# Design review: a minibinder against a four-helix bundle copper-binding protein

The target, a four-helix bundle copper-binding protein from Betaproteobacteria: MTHTTDPKMQACIEACNQCYQTCLHDAMNQCLESGGKHVAADHFRLMMNCAEICQTSTNFMLGSSAFSQQVCGVCAEICDACARSCEQLGMEDCARACRKCAESCRQMAG

The starting minibinder, 76 residues long: SERRYFKEATKLAKDELWSVYDQHFTVGITKDQAARKYRRVKRKVLKRYGGKLSPENRQHLERIIDIIIGRLRRFM

Folding the sequences together gives this model.
């Protein structure tokens, strides 16, 4: 649980943390177990990159980094791309988490 | 079939690569030691399954393994 007083940042931290967990879990489990298009290099790399940037964004916001807004901007772009890729493959939970995270990150990026 | 072998290979890679990652935090192996162990896991998986896959699928398996290794190394 974070102790930020900014509701927008708190919501973004929660969305990024959830997206990170969902993307990493689904890449390592659902994608590898499904095979085929789910492990196409572009999709798999995007899932892993999305998990990574979401975790990074969470850390920057929790650490009160002066660069949190810029990192969130990149995070939103990657999450949008990941959401589109997940939607094409029917990965609804991951797509939803990515869309929610992208929206929160855009609001933080300003 | 190749699909079954591919899935078996990625499962083996996942399990062993994450085990090496865990050793960094639990036993204290260095980043250099972990890097060497990641390469050994990659070689082992490709040796066991590479001959059972088409050249294209072997290259694809290698790319997937490299993506996982890259993620683990960046977060050590």

The site ran from target L24 to Q55, across helical surface and the loop at G35 and G36. It offered nonpolar side chains (L24, M28, L32, V39, F44, M48) alongside polar ones (N29, E33, R45, E52, Q55), and the binder met it with helices 1 and 3.

All structures and binding verdicts here came from computation, not measurement. Every edit was made to the binder, and each design was compared with the baseline, the best design up to that point.

## 1. F6W, K7L and F75N

Binder F6 grazed target V39, K7 lay loosely along L32 to G35, and F75 rested against E52 and Q55. The design came out far ahead in the prediction and became the baseline.

W6 hydrogen-bonded to the target's L32 backbone and packed against G35 and V39, L7 met E33, and N75 only brushed Q55. Elsewhere, binder R3 and R63 gained contacts, while W18 loosened and H60 lost a hydrogen bond. Tryptophan's ring NH, which phenylalanine lacks, may have mattered, but no edit was tested alone.

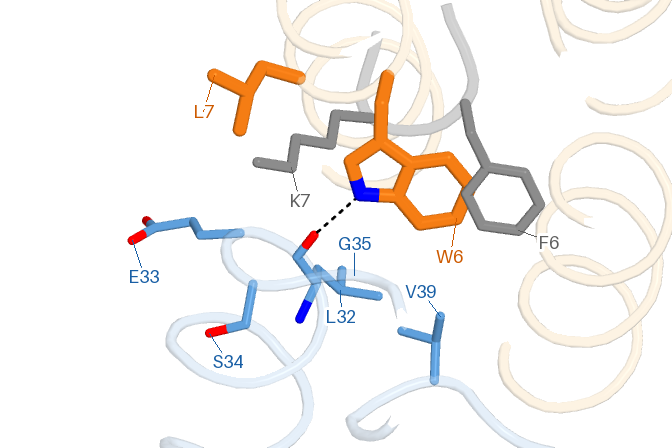
F6W and K7L beside target L32, E33, G35 and V39, with old side chains gray, new ones orange and target residues blue. The close-ups each come from a single predicted structure, whose polar contacts are dashed; the description keeps to bonds found in a majority of the models.

## 2. W18A and I64K

Binder W18 lightly touched target L24 and M28, while I64 sat against L32, V39 and F44. Together the edits were expected to hurt badly, and no reliable complex emerged. Burying a lysine charge in that nonpolar patch was a likely cost, though losing the tryptophan may have contributed.

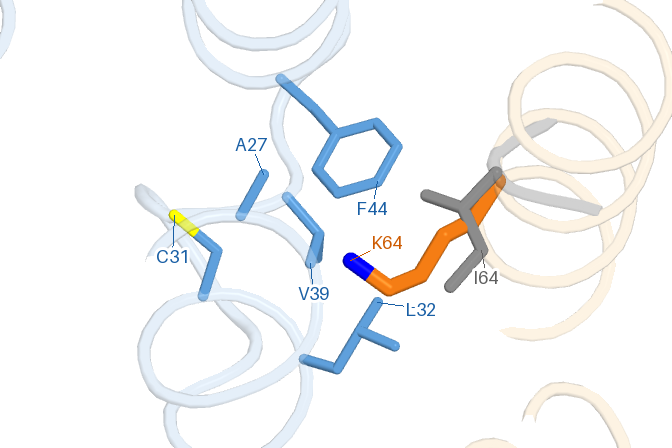
I64K laid onto the baseline pose, near target L32, V39 and F44.

## 3. T10Y

Binder T10 made only glancing contact with target L32. Tyrosine put the design far behind in the prediction, with no dependable placement on the target. The ring probably needed more room than this position offered.

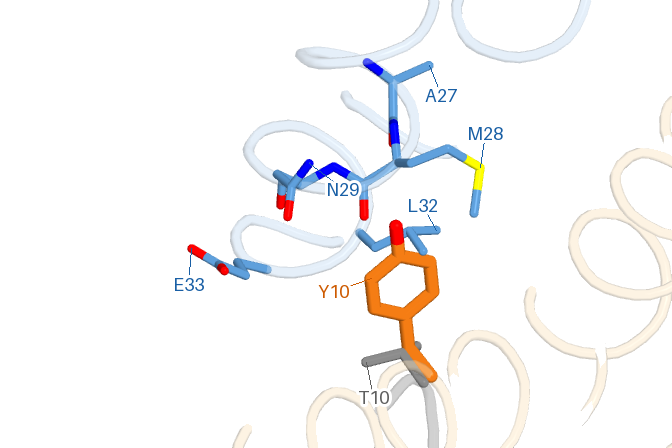
T10Y overlaid on the baseline pose, with target M28, N29, L32 and E33.

## 4. L7F, R63M and I67M

Binder L7 touched target E33, R63 touched A41, and I67 spanned F44, R45 and M48. The prediction placed this combination far behind.

F7 and M63 kept the same partners, but M67 lost F44. Binder R3 also lost its hydrogen bond to target E33, and H60 its packing against V39, although W18 gained M28. Flexible methionine may have covered F44 less well than branched isoleucine, but its share of the loss was not isolated.

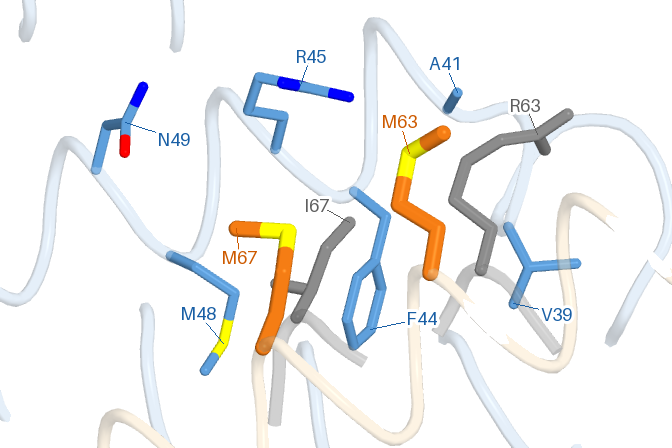
I67M and R63M with target A41, F44, R45 and M48.

## 5. T10G and R71V

Binder T10 skimmed target L32, while R71 lay against M48 and hydrogen-bonded to Q55. Predicted binding fell sharply.

G10 still grazed L32, and V71 kept M48 without the bond to Q55; binder W18 gained contact with M28. Valine's short reach, glycine's tendency to destabilize helices, or both could have been responsible.

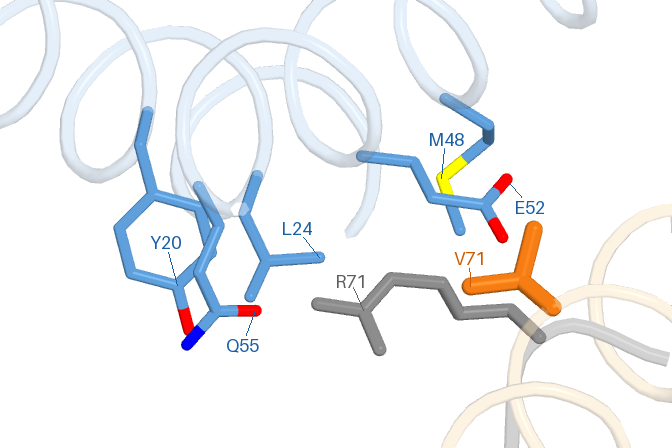
R71V with target L24, M48, E52 and Q55.

## 6. K14W

Binder K14 lay across target M28 and L32, hydrogen-bonding to N29 and the M28 backbone. This single edit was expected to hurt greatly, and the bound arrangement became uncertain. Lysine's slender chain and polar tip apparently did a double job that a rigid, bulky ring could not.

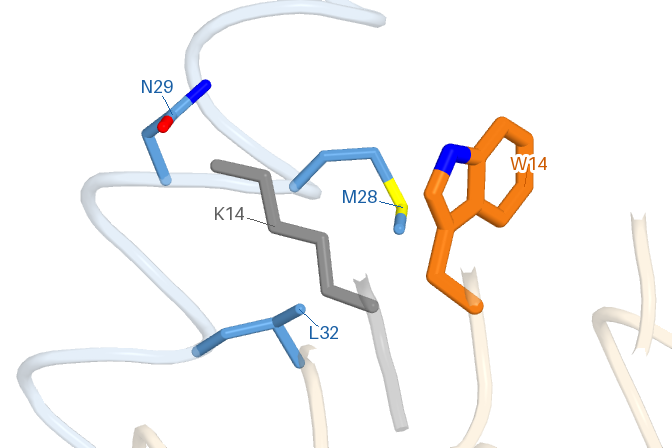
K14W beside target M28, N29 and L32.

## 7. I68K

Binder I68 packed against target M28 and F44. With lysine there, the design came out far behind in the prediction and had no convincing pose. The likely cause was a charge stripped of water between nonpolar side chains.

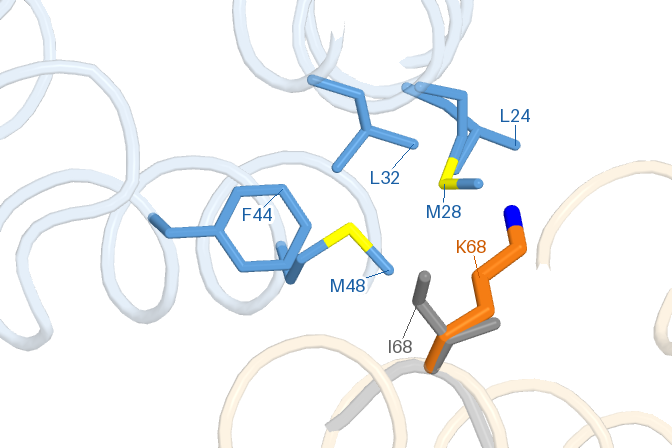
I68K placed on the baseline pose, among target M28, L32, F44 and M48.

## 8. W6H and W18H

Binder W6 bonded to the target's L32 backbone and covered G35 and V39, whereas W18 just reached L24 and M28. A large predicted loss followed, leaving no trustworthy contacts to inspect. Histidine can also donate a hydrogen bond, but its smaller, more polar ring may have packed poorly at either position.

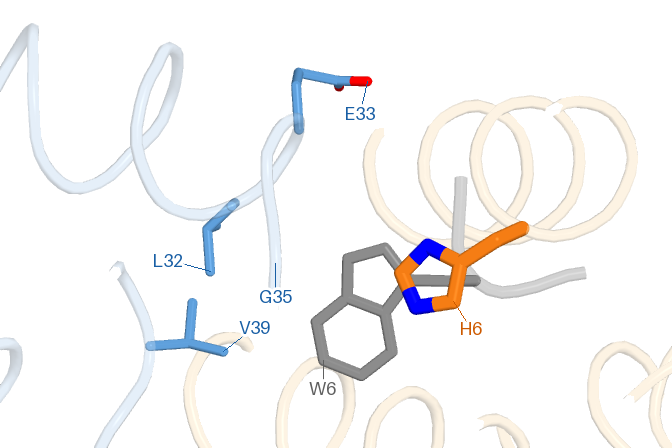
W6H with target L32, E33, G35 and V39.

## 9. L7A and R74M

Binder L7 leaned on target E33, and R74 formed a salt bridge with E52. The pair fell far behind the baseline in the prediction.

A7 made no lasting contact, M74 touched E52 without pairing charges, and binder R3 lost its bond to the E33 backbone. Both ends of the interface seemed to have weakened.

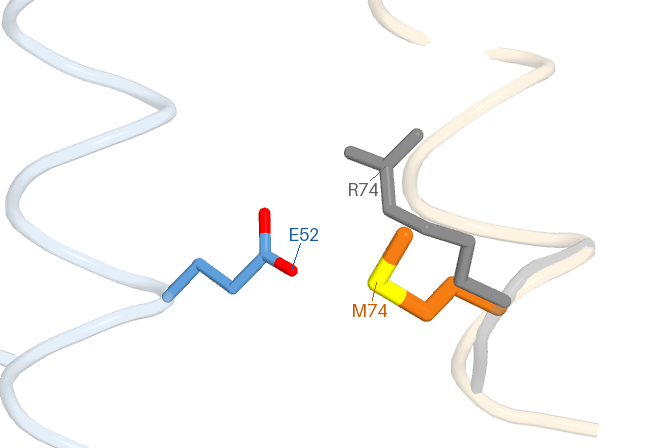
R74M next to target E52.

## 10. I64H, I67S and R71N

Between them, binder I64 and I67 covered target L32, V39, F44, R45 and M48, while R71 reached M48 and Q55. These edits were expected to hurt severely, and the binder could not be placed with confidence. Polar replacements probably removed too much of helix 3's nonpolar face.

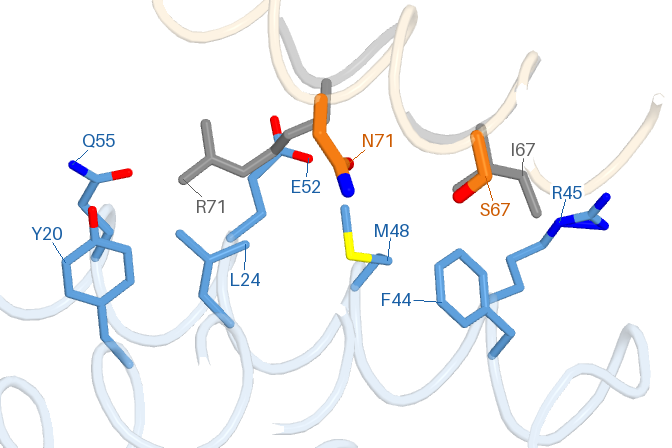
R71N and I67S superimposed on the baseline pose, with target F44, R45, M48 and Q55.

## 11. R74Y

Binder R74 paired its charge with target E52. Tyrosine came out behind in the prediction, though less heavily than the preceding designs.

Y74 packed against E52, but the salt bridge disappeared, as did binder R3's hydrogen bond to the target's S34 backbone. Like methionine in design 9, a neutral side chain appeared to be a poor substitute opposite this glutamate.

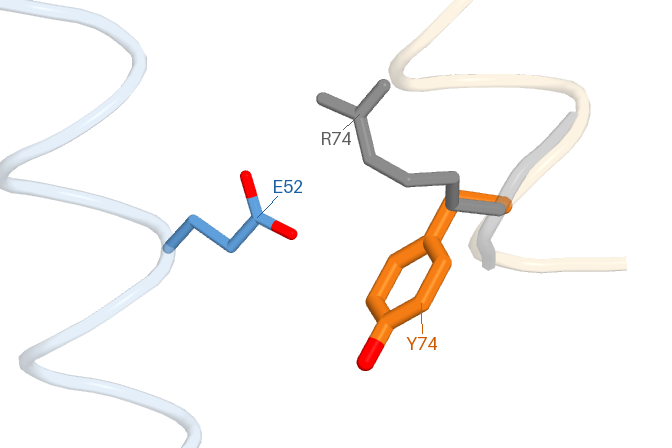
R74Y next to target E52.

## 12. R3T, W18Y and I64F

Binder R3 bonded to the backbone of target E33 and S34, W18 brushed L24 and M28, and I64 contacted L32, V39 and F44. The prediction left this design far behind, without a settled binding mode. Phenylalanine may have crowded position 64 despite being nonpolar, although the other edits could not be ruled out.

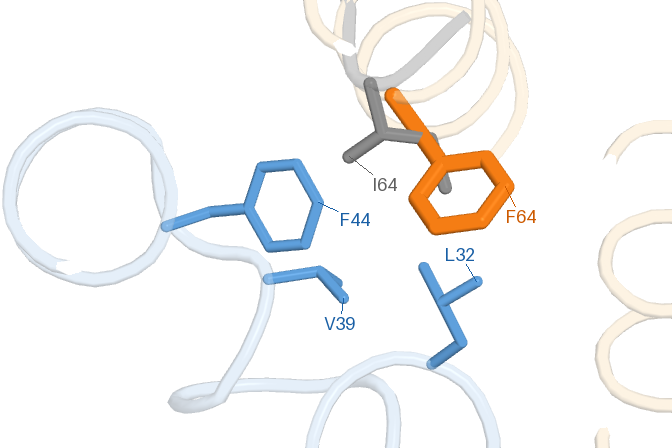
I64F laid onto the baseline pose, with target L32, V39 and F44.

## 13. W6S

Binder W6 rested on target G35 and V39 and bonded to the L32 backbone. Serine alone was expected to do great harm, and no credible complex formed in the model. It was presumably too short to supply either the packing or the bond, consistent with a need for a large ring here.

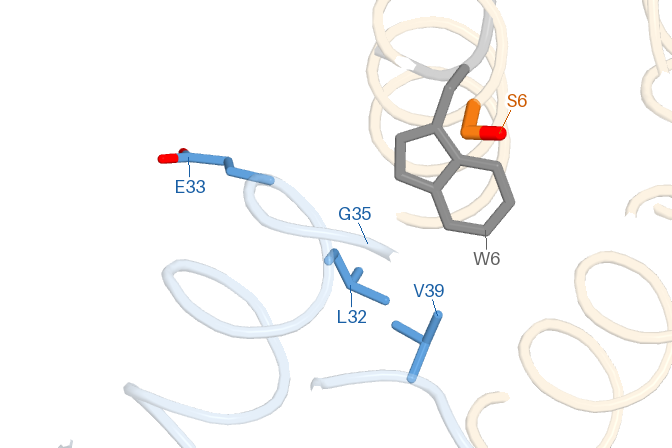
W6S overlaid on the baseline pose, near target L32, G35 and V39.

## 14. R63D

Binder R63 sat against target A41. Reversing its charge was expected to help, and the edit entered the baseline.

D63 kept A41, while binder H60 gained target A40 and I67 gained A41. An acidic residue may have suited the nearby target R45 better than arginine did, although no salt bridge appeared. Design 4 had also removed this positive charge, but its other edits obscured the effect.

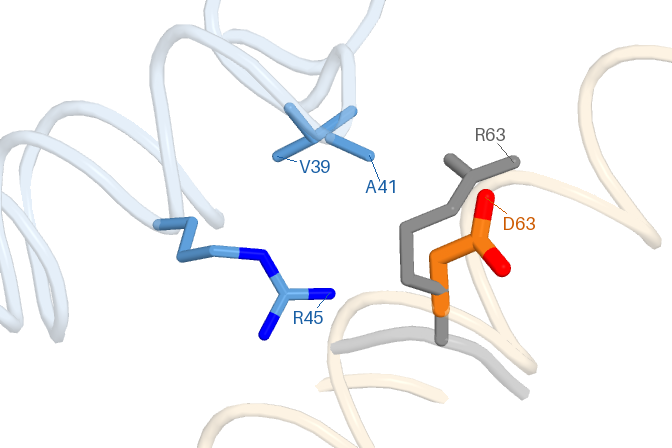
R63D with target V39, A41 and R45.

## 15. I64V and R71F

In the updated baseline, binder I64 touched target V39 and F44, and R71 contacted M48 and hydrogen-bonded to Q55. This design came out ahead in the prediction, so both edits were carried forward.

V64 met L32, V39 and F44. F71 gave up the Q55 bond but packed against L24, M48 and E52, and binder N75 gained a hydrogen bond to E52. The ring plausibly covered surface that valine and asparagine at position 71 could not, though neither edit could be credited separately.

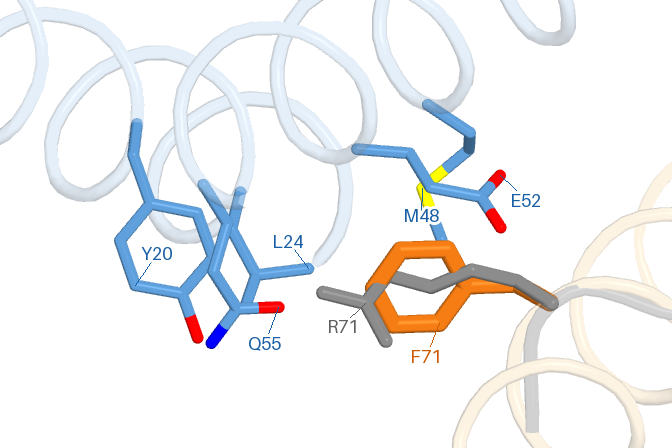
R71F among target L24, M48, E52 and Q55.

## 16. P55K and I68T

Binder P55 had no persistent target contact, and I68 lay against M28 and F44. The prediction was essentially level, and the baseline stayed as it was.

K55 likewise found no steady partner, while T68 kept M28 and lost F44. The contacts did not explain why that loss cost nothing overall. Small, uncharged threonine was perhaps easier to accommodate than lysine had been at position 68.

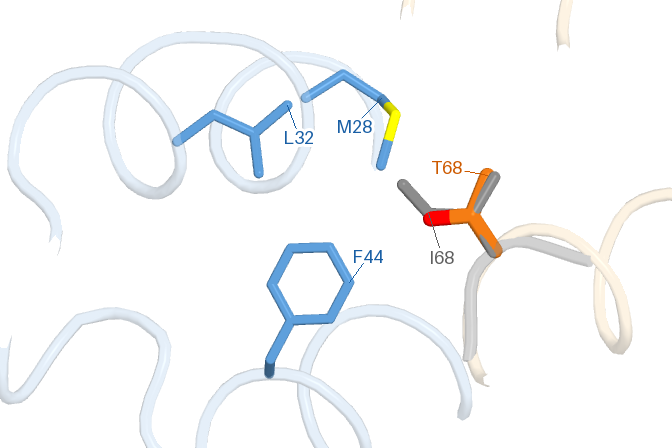
I68T with target M28, L32 and F44.

## The best design and what the target wants

Design 15 was best overall and came out far ahead of the start in the prediction. It carried F6W, K7L, R63D, I64V, R71F and F75N.

Its sequence: SERRYWLEATKLAKDELWSVYDQHFTVGITKDQAARKYRRVKRKVLKRYGGKLSPENRQHLEDVIDIIIGFLRRNM

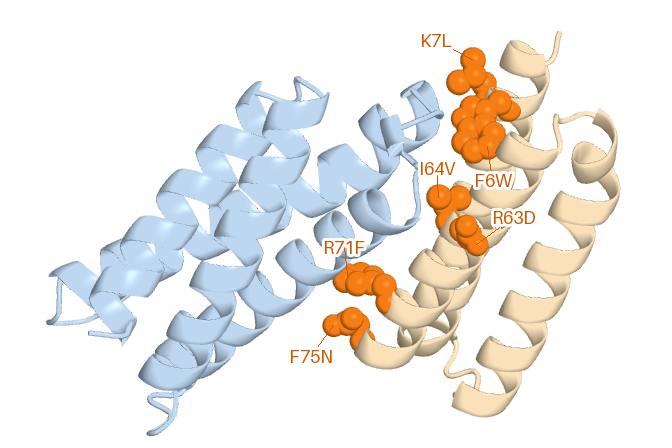
The final complex, with the target pale blue, the binder pale orange and side chains that differ from the start as orange spheres.

On binder helix 1, the predictions favored tryptophan at 6, against the target's L32 backbone, G35 and V39, and lysine at 14, against M28, N29 and L32. Single edits supported both, and favored threonine over tyrosine at 10. Support for binder R3, L7 and W18 came only from combined edits.

On helix 3, they favored a nonpolar face: valine or isoleucine at 64 and isoleucine at 67 over target F44, with phenylalanine at 71 over L24 and M48. Position 68 accepted isoleucine or, alongside P55K, threonine. Charge was favored at the edges, with aspartate at 63 and arginine at 74 opposite target E52.

The changes to avoid, by these predictions, were bulky rings at 10 or 14, a small residue at 6, a neutral residue at 74, and lysine facing the target's nonpolar patch around F44.